The target was the broad specificity phosphatase PhoE from Nocardiopsis, or possibly one domain of it: MSEQPVVQPLEAPLIPRPDPNPTTLRAAVAQVAPSRLKEFDTSLLEASTKAQANQSIGPLWLFCRSWAQKVQVQRYPDVARRLDEMVARVEQGHSESIEALTEVSRILAWADAELDK

The starting binder was a nanobody (VHH) of 120 residues: QVQLVESGGGLVQAGGSLRLSCAASGSISSNIIMGWYRQAPGKQRELVAAIFSDGRTNYGDFVKGRFTISRGNAKNTVYLQMNSLSVEDTAVYYCAAWDLSEYGLVSLYWGQGTQVTVSS

This is the structural model for those sequences.
């Protein structure tokens, strides 16, 4: 089996990586993915409601981790376009589904690993 | 928020079979793909099999008809039937779930992994 390509953004990011808290992440989403702000706000309300119900910060931590990963992708326009293209292929074509799913997985794993640096 | 728990790994002789299971819990969307990756020591993680919400299945080329992925009755459990195992199949097998429900916002979840060891 041939080696998989390394995720390698072609250009500098649009913004520095934000700290993973709701206020900073919302500002980042407004800058790099403003069309996603409604989804961000809805998800924050859900996570906050769960945190209160559970008396635990866990749901908010997971919310922040998830959106930090999404921002990591979105702050690199070439990576974001590649992800969107691969997701579309997963949803549309059987013959391309496994290869596209592999690439989606590589991009998301890269974004997650970058958050730990 | 999805949690994945694998089971069924272990030691088996070459030519033998194992059946892996993965149970998903938490907020399961209607558009979730589930599957299996594996990682041998010193190797990159590679896709073994995936099963889509509509029942379609895909396999890595190295599988060559030896493995079968299937979904349980509740659709929150997937199985990997592995037959004709060889030493090259020795790896940690990870359950994975892709949630595509949020148009352009993709979530990927991993299990902790289960060891499969094939002895000659």
């Amino acid at each position: 089996m041939s080696e998989q390509p390394v995720v390698q953004p072609l250009e500098a990011p649009l913004i520095p990586r934000p700290d993973p808290n709701p206020t900073t992440l919302r500002a980042a989403v407004a800058q790099v993915a403003p069309s996603r702000l409604k989804e961000f706000d809805t998800s924050l309300l859900e996570a906050s409601t769960k945190a209160q119900a559970n008396q635990s910060i866990g749901p908010l931590w997971l919310f922040c981790r998830s959106w930090a990963q999404k921002v990591q992708v979105q702050r690199y326009p070439d990576v974001a376009r590649r992800l969107d293209e691969m997701v579309a292929r997963v949803e549309q074509g059987h013959s391309e589904s496994i290869e596209a799913l592999t690439e989606v997985s590589r991009i998301l794993a890269w974004a997650d690993a970058e958050l730990d640096k | 928020q999805v949690q994945l728990v694998e089971s069924g790994g272990g030691l088996v002789q070459a030519g033998g079979s194992l059946r892996l299971s993965c149970a998903a819990s938490g907020s399961i969307s209607s558009n979730i793909i589930m599957g299996w990756y594996r990682q041998a020591p010193g190797k990159q993680r590679e896709l073994v099999a995936a099963i889509f919400s509509d029942g379609r299945t895909n396999y890595g080329d190295f599988v060559k008809g030896r493995f079968t992925i299937s979904r349980g009755n509740a659709k929150n459990t997937v199985y990997l039937q592995m037959n004709s195992l060889s030493v090259e199949d020795t790896a940690v097998y990870y359950c994975a779930a892709w949630d595509l429900s949020e148009y352009g916002l993709v979530s990927l979840y991993w299990g902790q992994g289960t060891q499969v060891t094939v002895s000659s």

The site was largely helical. In the starting model, binder Ile33 and Trp98 rested on target Leu101, binder Leu47 and Asn58 on target Ile98, and binder Tyr37 and Trp98 hydrogen-bonded to target Ser105. The nanobody's third binding loop, CDR3, also reached target Val87 and Leu108 and a charged region around target Arg36 and Lys70.

All structures and verdicts on binding here were predictions about the interface, untested by experiment. Residues were numbered sequentially along each chain, not by an antibody scheme. Each trial was compared with the parent sequence, meaning the best design up to that point.

## Trial 1: position 100

Mutating binder leucine 100 to glutamate was computed to be unfavorable. The CDR3 leucine had only grazed target Val90 and Glu91. The variant could not be placed reliably, so its contacts were uncertain, but a carboxylate would plausibly be unwelcome between a hydrophobic side chain and another acid. Leu100 stayed.

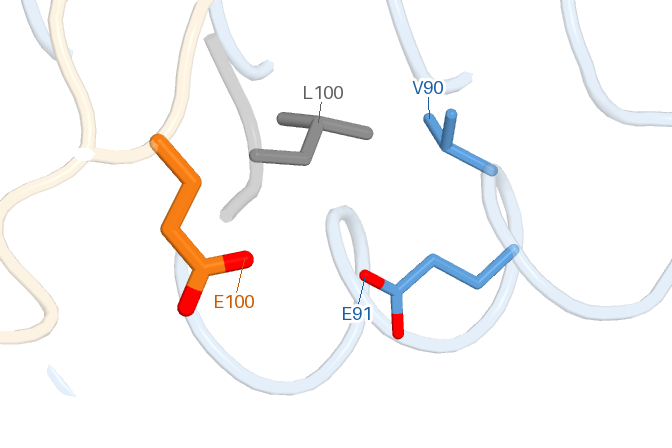
Binder leucine 100 (gray) to glutamate (orange), with the variant laid onto the parent's pose beside target Val90 and Glu91 (blue). Only one of the repeated predictions is pictured each time, with dashes for its possible hydrogen bonds; some don't hold up in repeat predictions, and the text doesn't count them.

## Trial 2: positions 56 and 104

Changing binder arginine 56 to tyrosine and glycine 104 to tryptophan left predicted stability about the same. In CDR2, Tyr56 traded a faint contact with target Ser97 for packing against target His94. Binder Phe52 also reached that histidine, and binder Asn58 gained a hydrogen bond to target Ser97. In CDR3, Gly104 had brushed target Arg36 and Asp84, while the tryptophan found no lasting partner. The added contacts brought no net benefit, and neither mutation was kept.

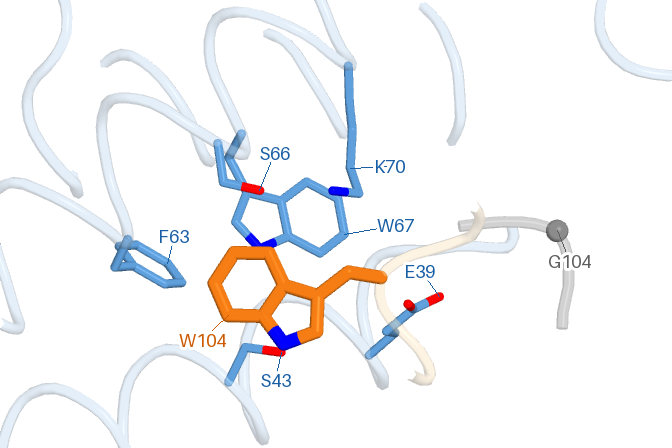
Binder glycine 104 to tryptophan, with the old binder laid onto the new pose near target Glu39, Phe63, Trp67 and Lys70.

## Trial 3: positions 58 and 105

Together, binder asparagine 58 to aspartate and leucine 105 to threonine were predicted to stabilize the complex greatly. Asp58 preserved the packing against target Ile98 and added a hydrogen bond to its backbone. In CDR3, Leu105 had lain against target Arg36, Trp67 and Lys70, whereas Thr105 sat among target Arg36, Glu39 and Lys70 and hydrogen-bonded to the glutamate. Binder Gln44, Tyr103 and Val106 gained contact with target Gln4, Glu39 and Leu83, respectively, while binder Gln1 left target Leu62.

A small hydroxyl side chain probably suited the charged region, and carboxylates are good partners for backbone amides, but the credit could not be divided. Both mutations entered the parent sequence.

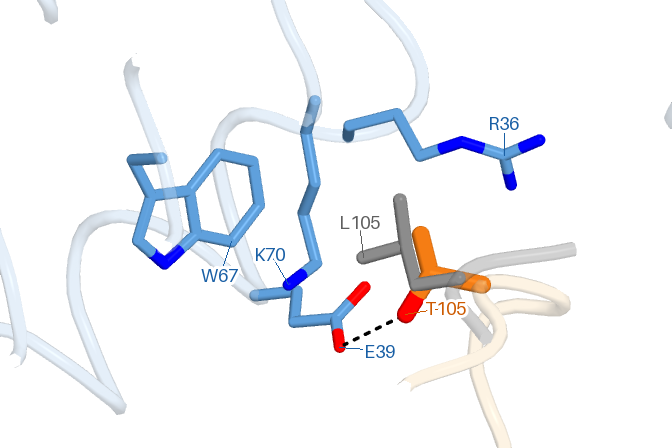
Binder leucine 105 to threonine, among target Arg36, Glu39, Trp67 and Lys70.

## Trial 4: position 108

Binder leucine 108 to proline was computed to be strongly unfavorable. The leucine, late in CDR3, had leaned on target Ser105, and the variant gave no trustworthy binding orientation. Proline restricts the backbone and lacks an amide hydrogen, so it may have distorted the loop. The mutation was dropped.

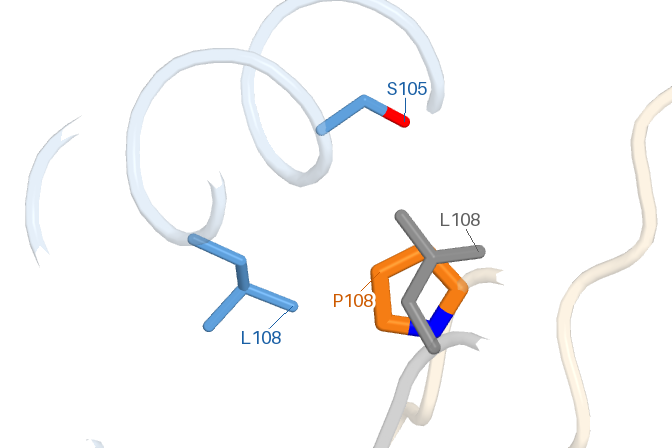
Binder leucine 108 to proline, beside target Ser105 and Leu108.

## Trial 5: position 100

The mutation of binder leucine 100 to isoleucine was predicted to stabilize the complex. Where leucine had skimmed target Val87, Val90 and Glu91, isoleucine settled against Val87 and Glu91. The two side chains have the same size, so branching nearer the backbone probably gave the better fit. Ile100 was carried forward.

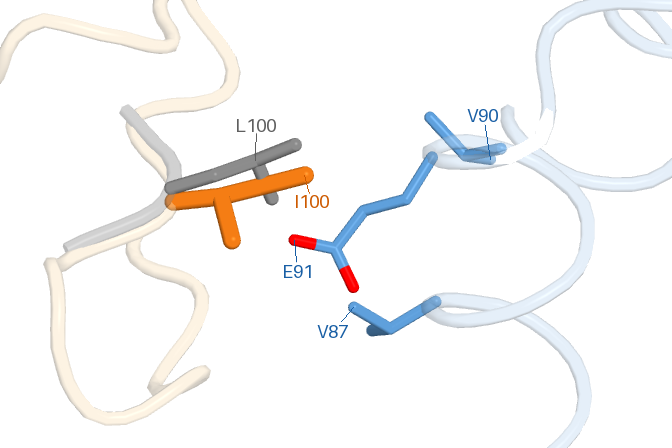
Binder leucine 100 to isoleucine, with target Val87, Val90 and Glu91.

## Trial 6: positions 59 and 103

Combining binder tyrosine 59 to glutamate with tyrosine 103 to asparagine was computed to be unfavorable. Position 59, in CDR2, had marginal contact with target Ile98 either way. Tyr103, in CDR3, had made a backbone hydrogen bond to target Arg36 and lain against target Lys38 and Glu39, but asparagine merely brushed target Ser35, Arg36 and Glu39. Losing the ring was a plausible cause, though not isolated here. The parent sequence stood.

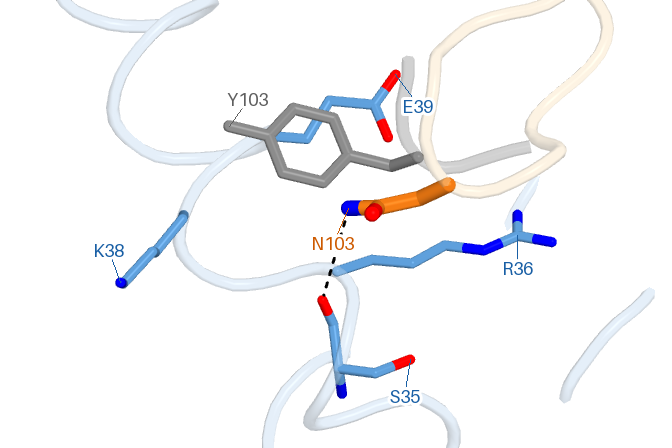
Binder tyrosine 103 to asparagine, near target Ser35, Arg36, Lys38 and Glu39.

## Trial 7: position 108

Changing binder leucine 108 to glutamine was computed to be favorable. Glutamine retained the packing against target Ser105 and added a hydrogen bond to it, suggesting that an amide matched the serine hydroxyl better than a hydrocarbon did. Elsewhere, binder Asp58 gained a hydrogen bond to the backbone of target Ser97, and binder Val106 lost contact with target Leu108. Gln108 joined the parent sequence.

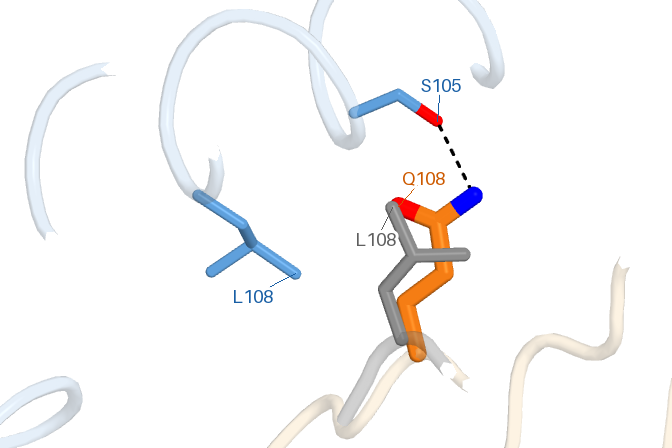
Binder leucine 108 to glutamine, beside target Ser105 and Leu108.

## Trial 8: positions 58 and 103

Binder aspartate 58 to glutamate, paired with tyrosine 103 to phenylalanine, was predicted to destabilize the complex. Asp58 had hydrogen-bonded to the backbone of target Ser97 and Ile98, despite the like charge of nearby target Glu99. The longer glutamate touched both residues but bonded only to Ile98. Phe103, lacking the hydroxyl, kept target Glu39 and lost target Lys38. Either conservative change could have carried the cost, and neither was retained.

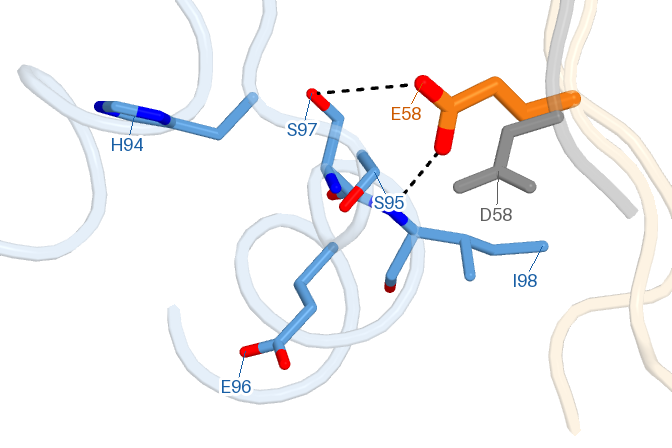
Binder aspartate 58 to glutamate, alongside target His94 through Ile98.

## Trial 9: positions 52 and 108

An unfavorable result was computed for binder phenylalanine 52 to threonine with glutamine 108 to leucine. The CDR2 ring had covered target Val90, Ser97 and Leu101, none of which threonine held steadily. Restoring leucine removed the hydrogen bond to target Ser105, a likely cost given trial 7. New contacts from binder Asn31, Ile33 and Val106 to target Glu91, Val90 and Leu108, respectively, apparently did not compensate. Both mutations were discarded.

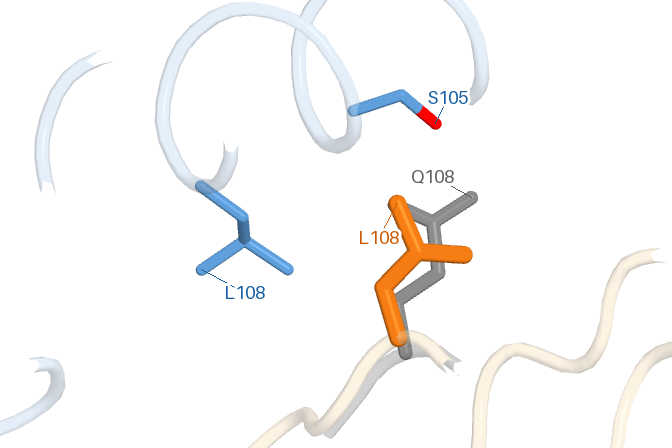
Binder glutamine 108 to leucine, with target Ser105 and Leu108.

## Trial 10: position 105

Mutating binder threonine 105 to glutamate was predicted to destabilize the complex severely. Threonine had hydrogen-bonded to target Arg36 and Glu39. Glutamate stayed in the same region and formed a salt bridge with the arginine, but it also brought its charge close to target Glu39. Repulsion and the lost hydroxyl probably outweighed the ion pair, a reminder to consider every neighbor of a new charge. Thr105 remained.

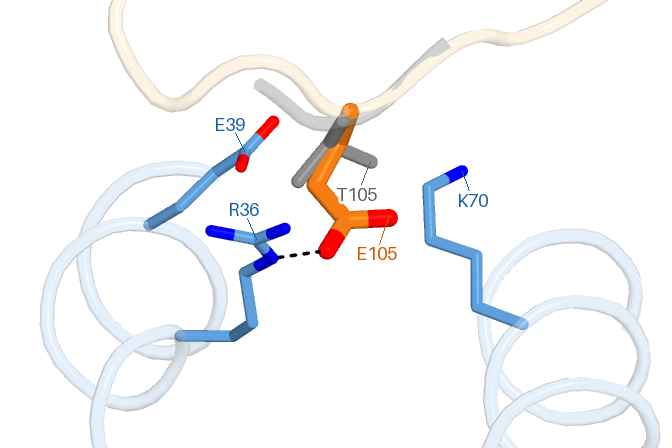
Binder threonine 105 to glutamate, among target Arg36, Glu39 and Lys70.

## Trial 11: positions 59 and 101

Binder tyrosine 59 to leucine and serine 101 to isoleucine were jointly computed to be highly unfavorable. Position 59 still only grazed target Ile98. In CDR3, Ser101 had hydrogen-bonded to target Glu39, while isoleucine had no hydroxyl to offer and made no stable contact. Binder Tyr103 also lost target Lys38, and binder Ser107 lost its hydrogen bond to target Lys70. These losses pointed toward position 101 without proving it responsible. The parent sequence was unchanged.

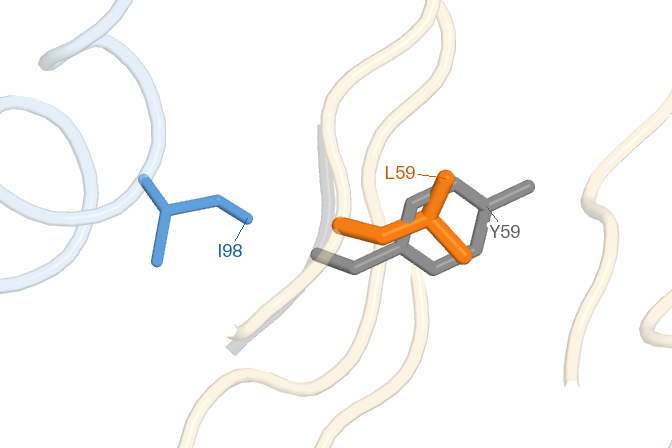
Binder tyrosine 59 to leucine, near target Ile98.

## Trial 12: position 103

A large destabilization was predicted for binder tyrosine 103 to aspartate. The ring had rested against target Lys38 and Glu39, whereas aspartate held no consistent contact. Binder Ser101 and Thr105 lost their hydrogen bonds to target Glu39, as did binder Asp58 to the backbone of target Ser97. Replacing a broad ring with a short acid near a target acid seemed to unsettle the surrounding network. Tyr103 was kept.

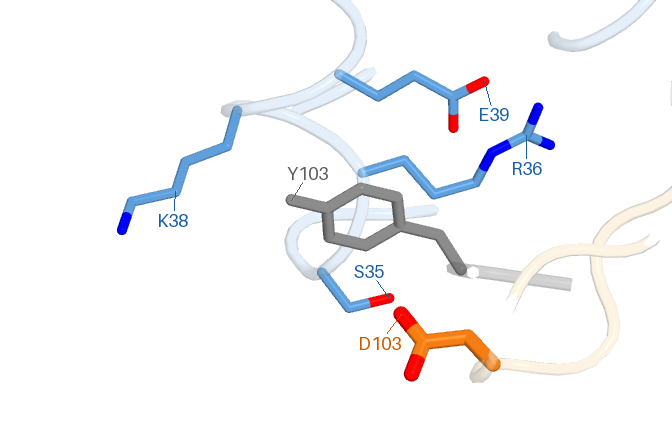
Binder tyrosine 103 to aspartate, with target Ser35, Arg36, Lys38 and Glu39.

## Trial 13: positions 33 and 101

Changing binder isoleucine 33 to serine and serine 101 to glutamate was computed to be very unfavorable. In CDR1, the small Ser33 scarcely reached target Leu101, against which isoleucine had packed. Binder Glu101 replaced a hydrogen bond to target Glu39 with a close approach of like charges. Binder Leu47 also lost target Leu101, and binder Asp58 lost its bonds to the target backbone. Both mutations could have contributed, and neither went forward.

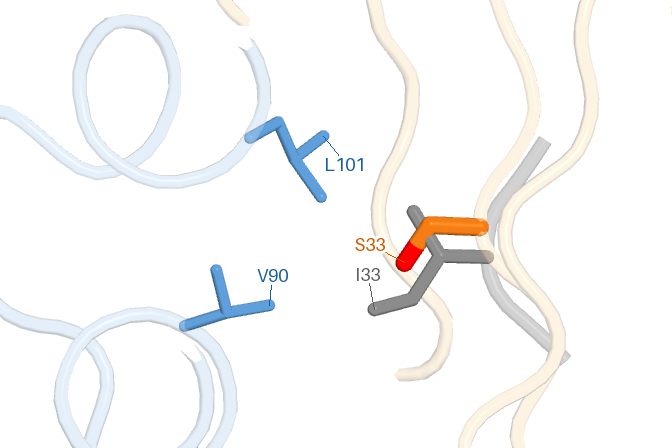
Binder isoleucine 33 to serine, beside target Val90 and Leu101.

## Trial 14: position 59

Binder tyrosine 59 to phenylalanine was computed to be roughly neutral. Either ring had only glancing contact with target Ile98, so the hydroxyl probably contributed little. Binder Asp58 lost its hydrogen bond to the backbone of target Ser97 without an evident penalty. The parent sequence retained Tyr59.

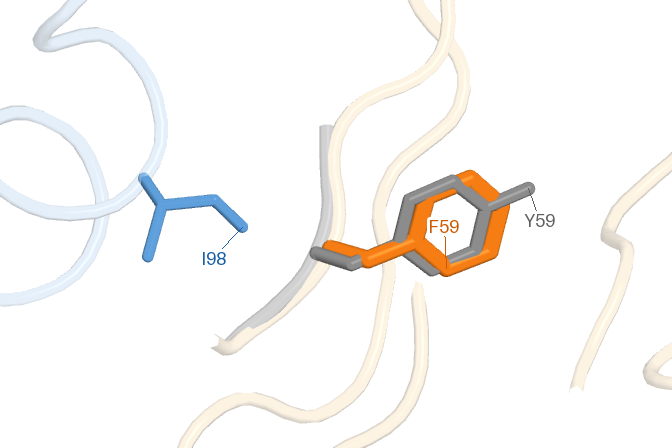
Binder tyrosine 59 to phenylalanine, near target Ile98.

## Trial 15: position 56

Predicted stability hardly moved on mutating binder arginine 56 to threonine. In this parent sequence, arginine hydrogen-bonded to target Ser97 and the backbone of target Val90, and lay against target Gly93. Threonine touched target His94 instead, while binder Phe52 lost target Val90 and binder Asp58 lost its bond to target Ser97. The contacts did not explain why these losses cost so little. Arg56 stayed.

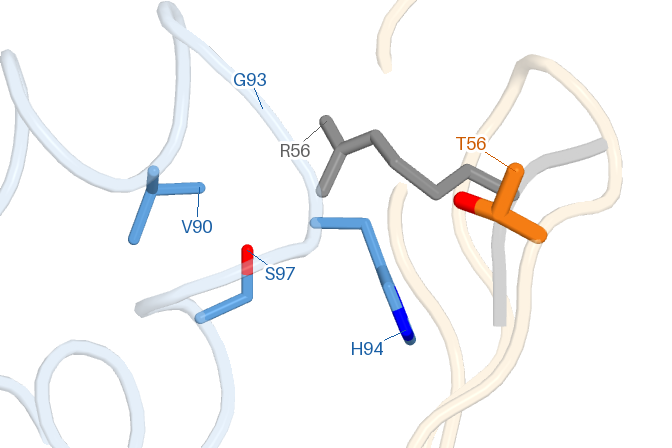
Binder arginine 56 to threonine, with target Val90, Gly93, His94 and Ser97.

## Trial 16: positions 56 and 101

Binder arginine 56 to threonine, now with serine 101 to histidine, was predicted to destabilize the complex greatly. Neither new side chain engaged the target steadily, so the arginine's contacts and the serine's hydrogen bond to target Glu39 disappeared. Binder Leu47 and Tyr103 also lost target Leu101 and Lys38, respectively. Because Thr56 alone had been neutral, histidine was the likely cause, perhaps being too bulky for the serine's place. The pair was rejected.

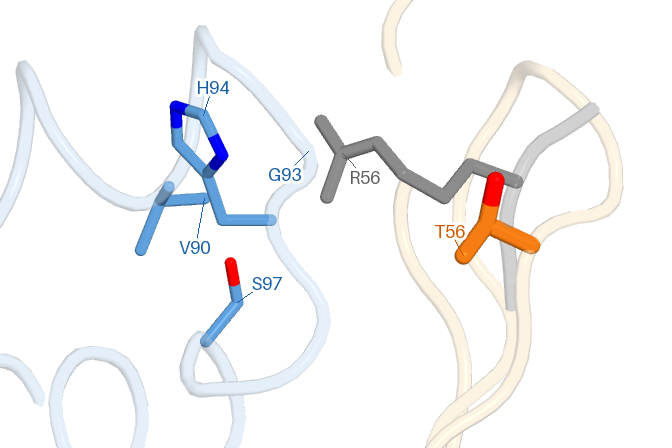
Binder arginine 56 to threonine, near target Val90, Gly93, His94 and Ser97.

## Trial 17: position 106

Mutating binder valine 106 to aspartate was computed to be strongly unfavorable. This CDR3 valine had nestled among target Leu83, Val87 and Val104. Aspartate instead touched target Lys70 and formed a salt bridge with target Arg36. Neighboring contacts shifted too: binder Tyr103 exchanged target Lys38 for Arg36, binder Thr105 gained target Val104, and binder Ile100 and Ser101 lost target Val87 and Glu39, respectively. The salt bridge apparently could not pay for vacating a hydrophobic patch. Val106 was retained.

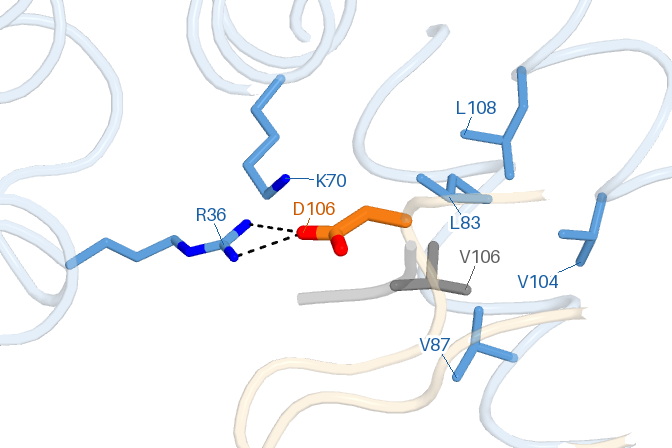
Binder valine 106 to aspartate, with target Arg36, Lys70, Leu83, Val87, Val104 and Leu108.

## Trial 18: position 56

Binder arginine 56 to asparagine made no appreciable difference to predicted stability. Asparagine gave up the arginine's contacts with target Val90, Gly93 and Ser97 and formed no persistent replacements. Those interactions probably had little net value, perhaps because water could satisfy the same polar groups. The mutation was not adopted.

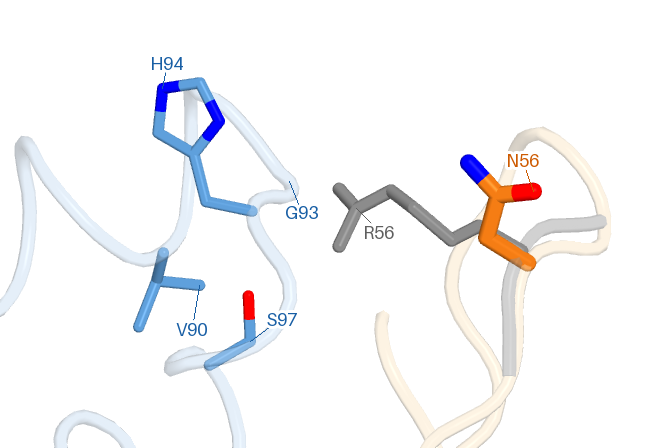
Binder arginine 56 to asparagine, beside target Val90, Gly93, His94 and Ser97.

## What the predictions favored

The best design carried asparagine 58 to aspartate, leucine 100 to isoleucine, leucine 105 to threonine and leucine 108 to glutamine. Its interface was modelled with confidence and computed to be far more favorable than that of the starting binder.

Its sequence was: QVQLVESGGGLVQAGGSLRLSCAASGSISSNIIMGWYRQAPGKQRELVAAIFSDGRTDYGDFVKGRFTISRGNAKNTVYLQMNSLSVEDTAVYYCAAWDISEYGTVSQYWGQGTQVTVSS

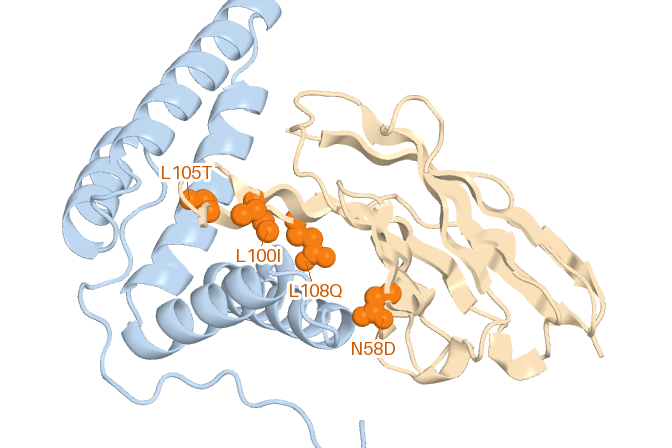
The whole final complex, with the target pale blue, the binder pale orange and the side chains that differ from the start as orange spheres.

The predictions favored small hydroxyl side chains facing the charged region of target Arg36, Glu39 and Lys70. Binder Ser101, Thr105 and Ser107 supplied hydrogen bonds there, with Tyr103 lying against target Lys38 and Glu39. Hydrophobic surfaces called for hydrophobic partners: binder Val106 against target Leu83, Val87 and Val104, binder Ile100 against target Val87, and binder Ile33, Leu47, Phe52 and Trp98 around target Leu101. Binder Asp58 suited the backbone of target Ser97 and Ile98, and binder Gln108 joined Tyr37 and Trp98 in bonding to target Ser105.

The evidence was firmest at binder positions 100, 103, 105, 106 and 108, each mutated alone, while the roles of 37, 47, 98 and 107 rested on modelled contacts only. Position 56 tolerated several side chains, and position 59 accepted phenylalanine. The predictions argued against acids at binder positions 100, 101, 103, 105 and 106, even where a salt bridge formed, and against larger side chains at 101 or proline at 108.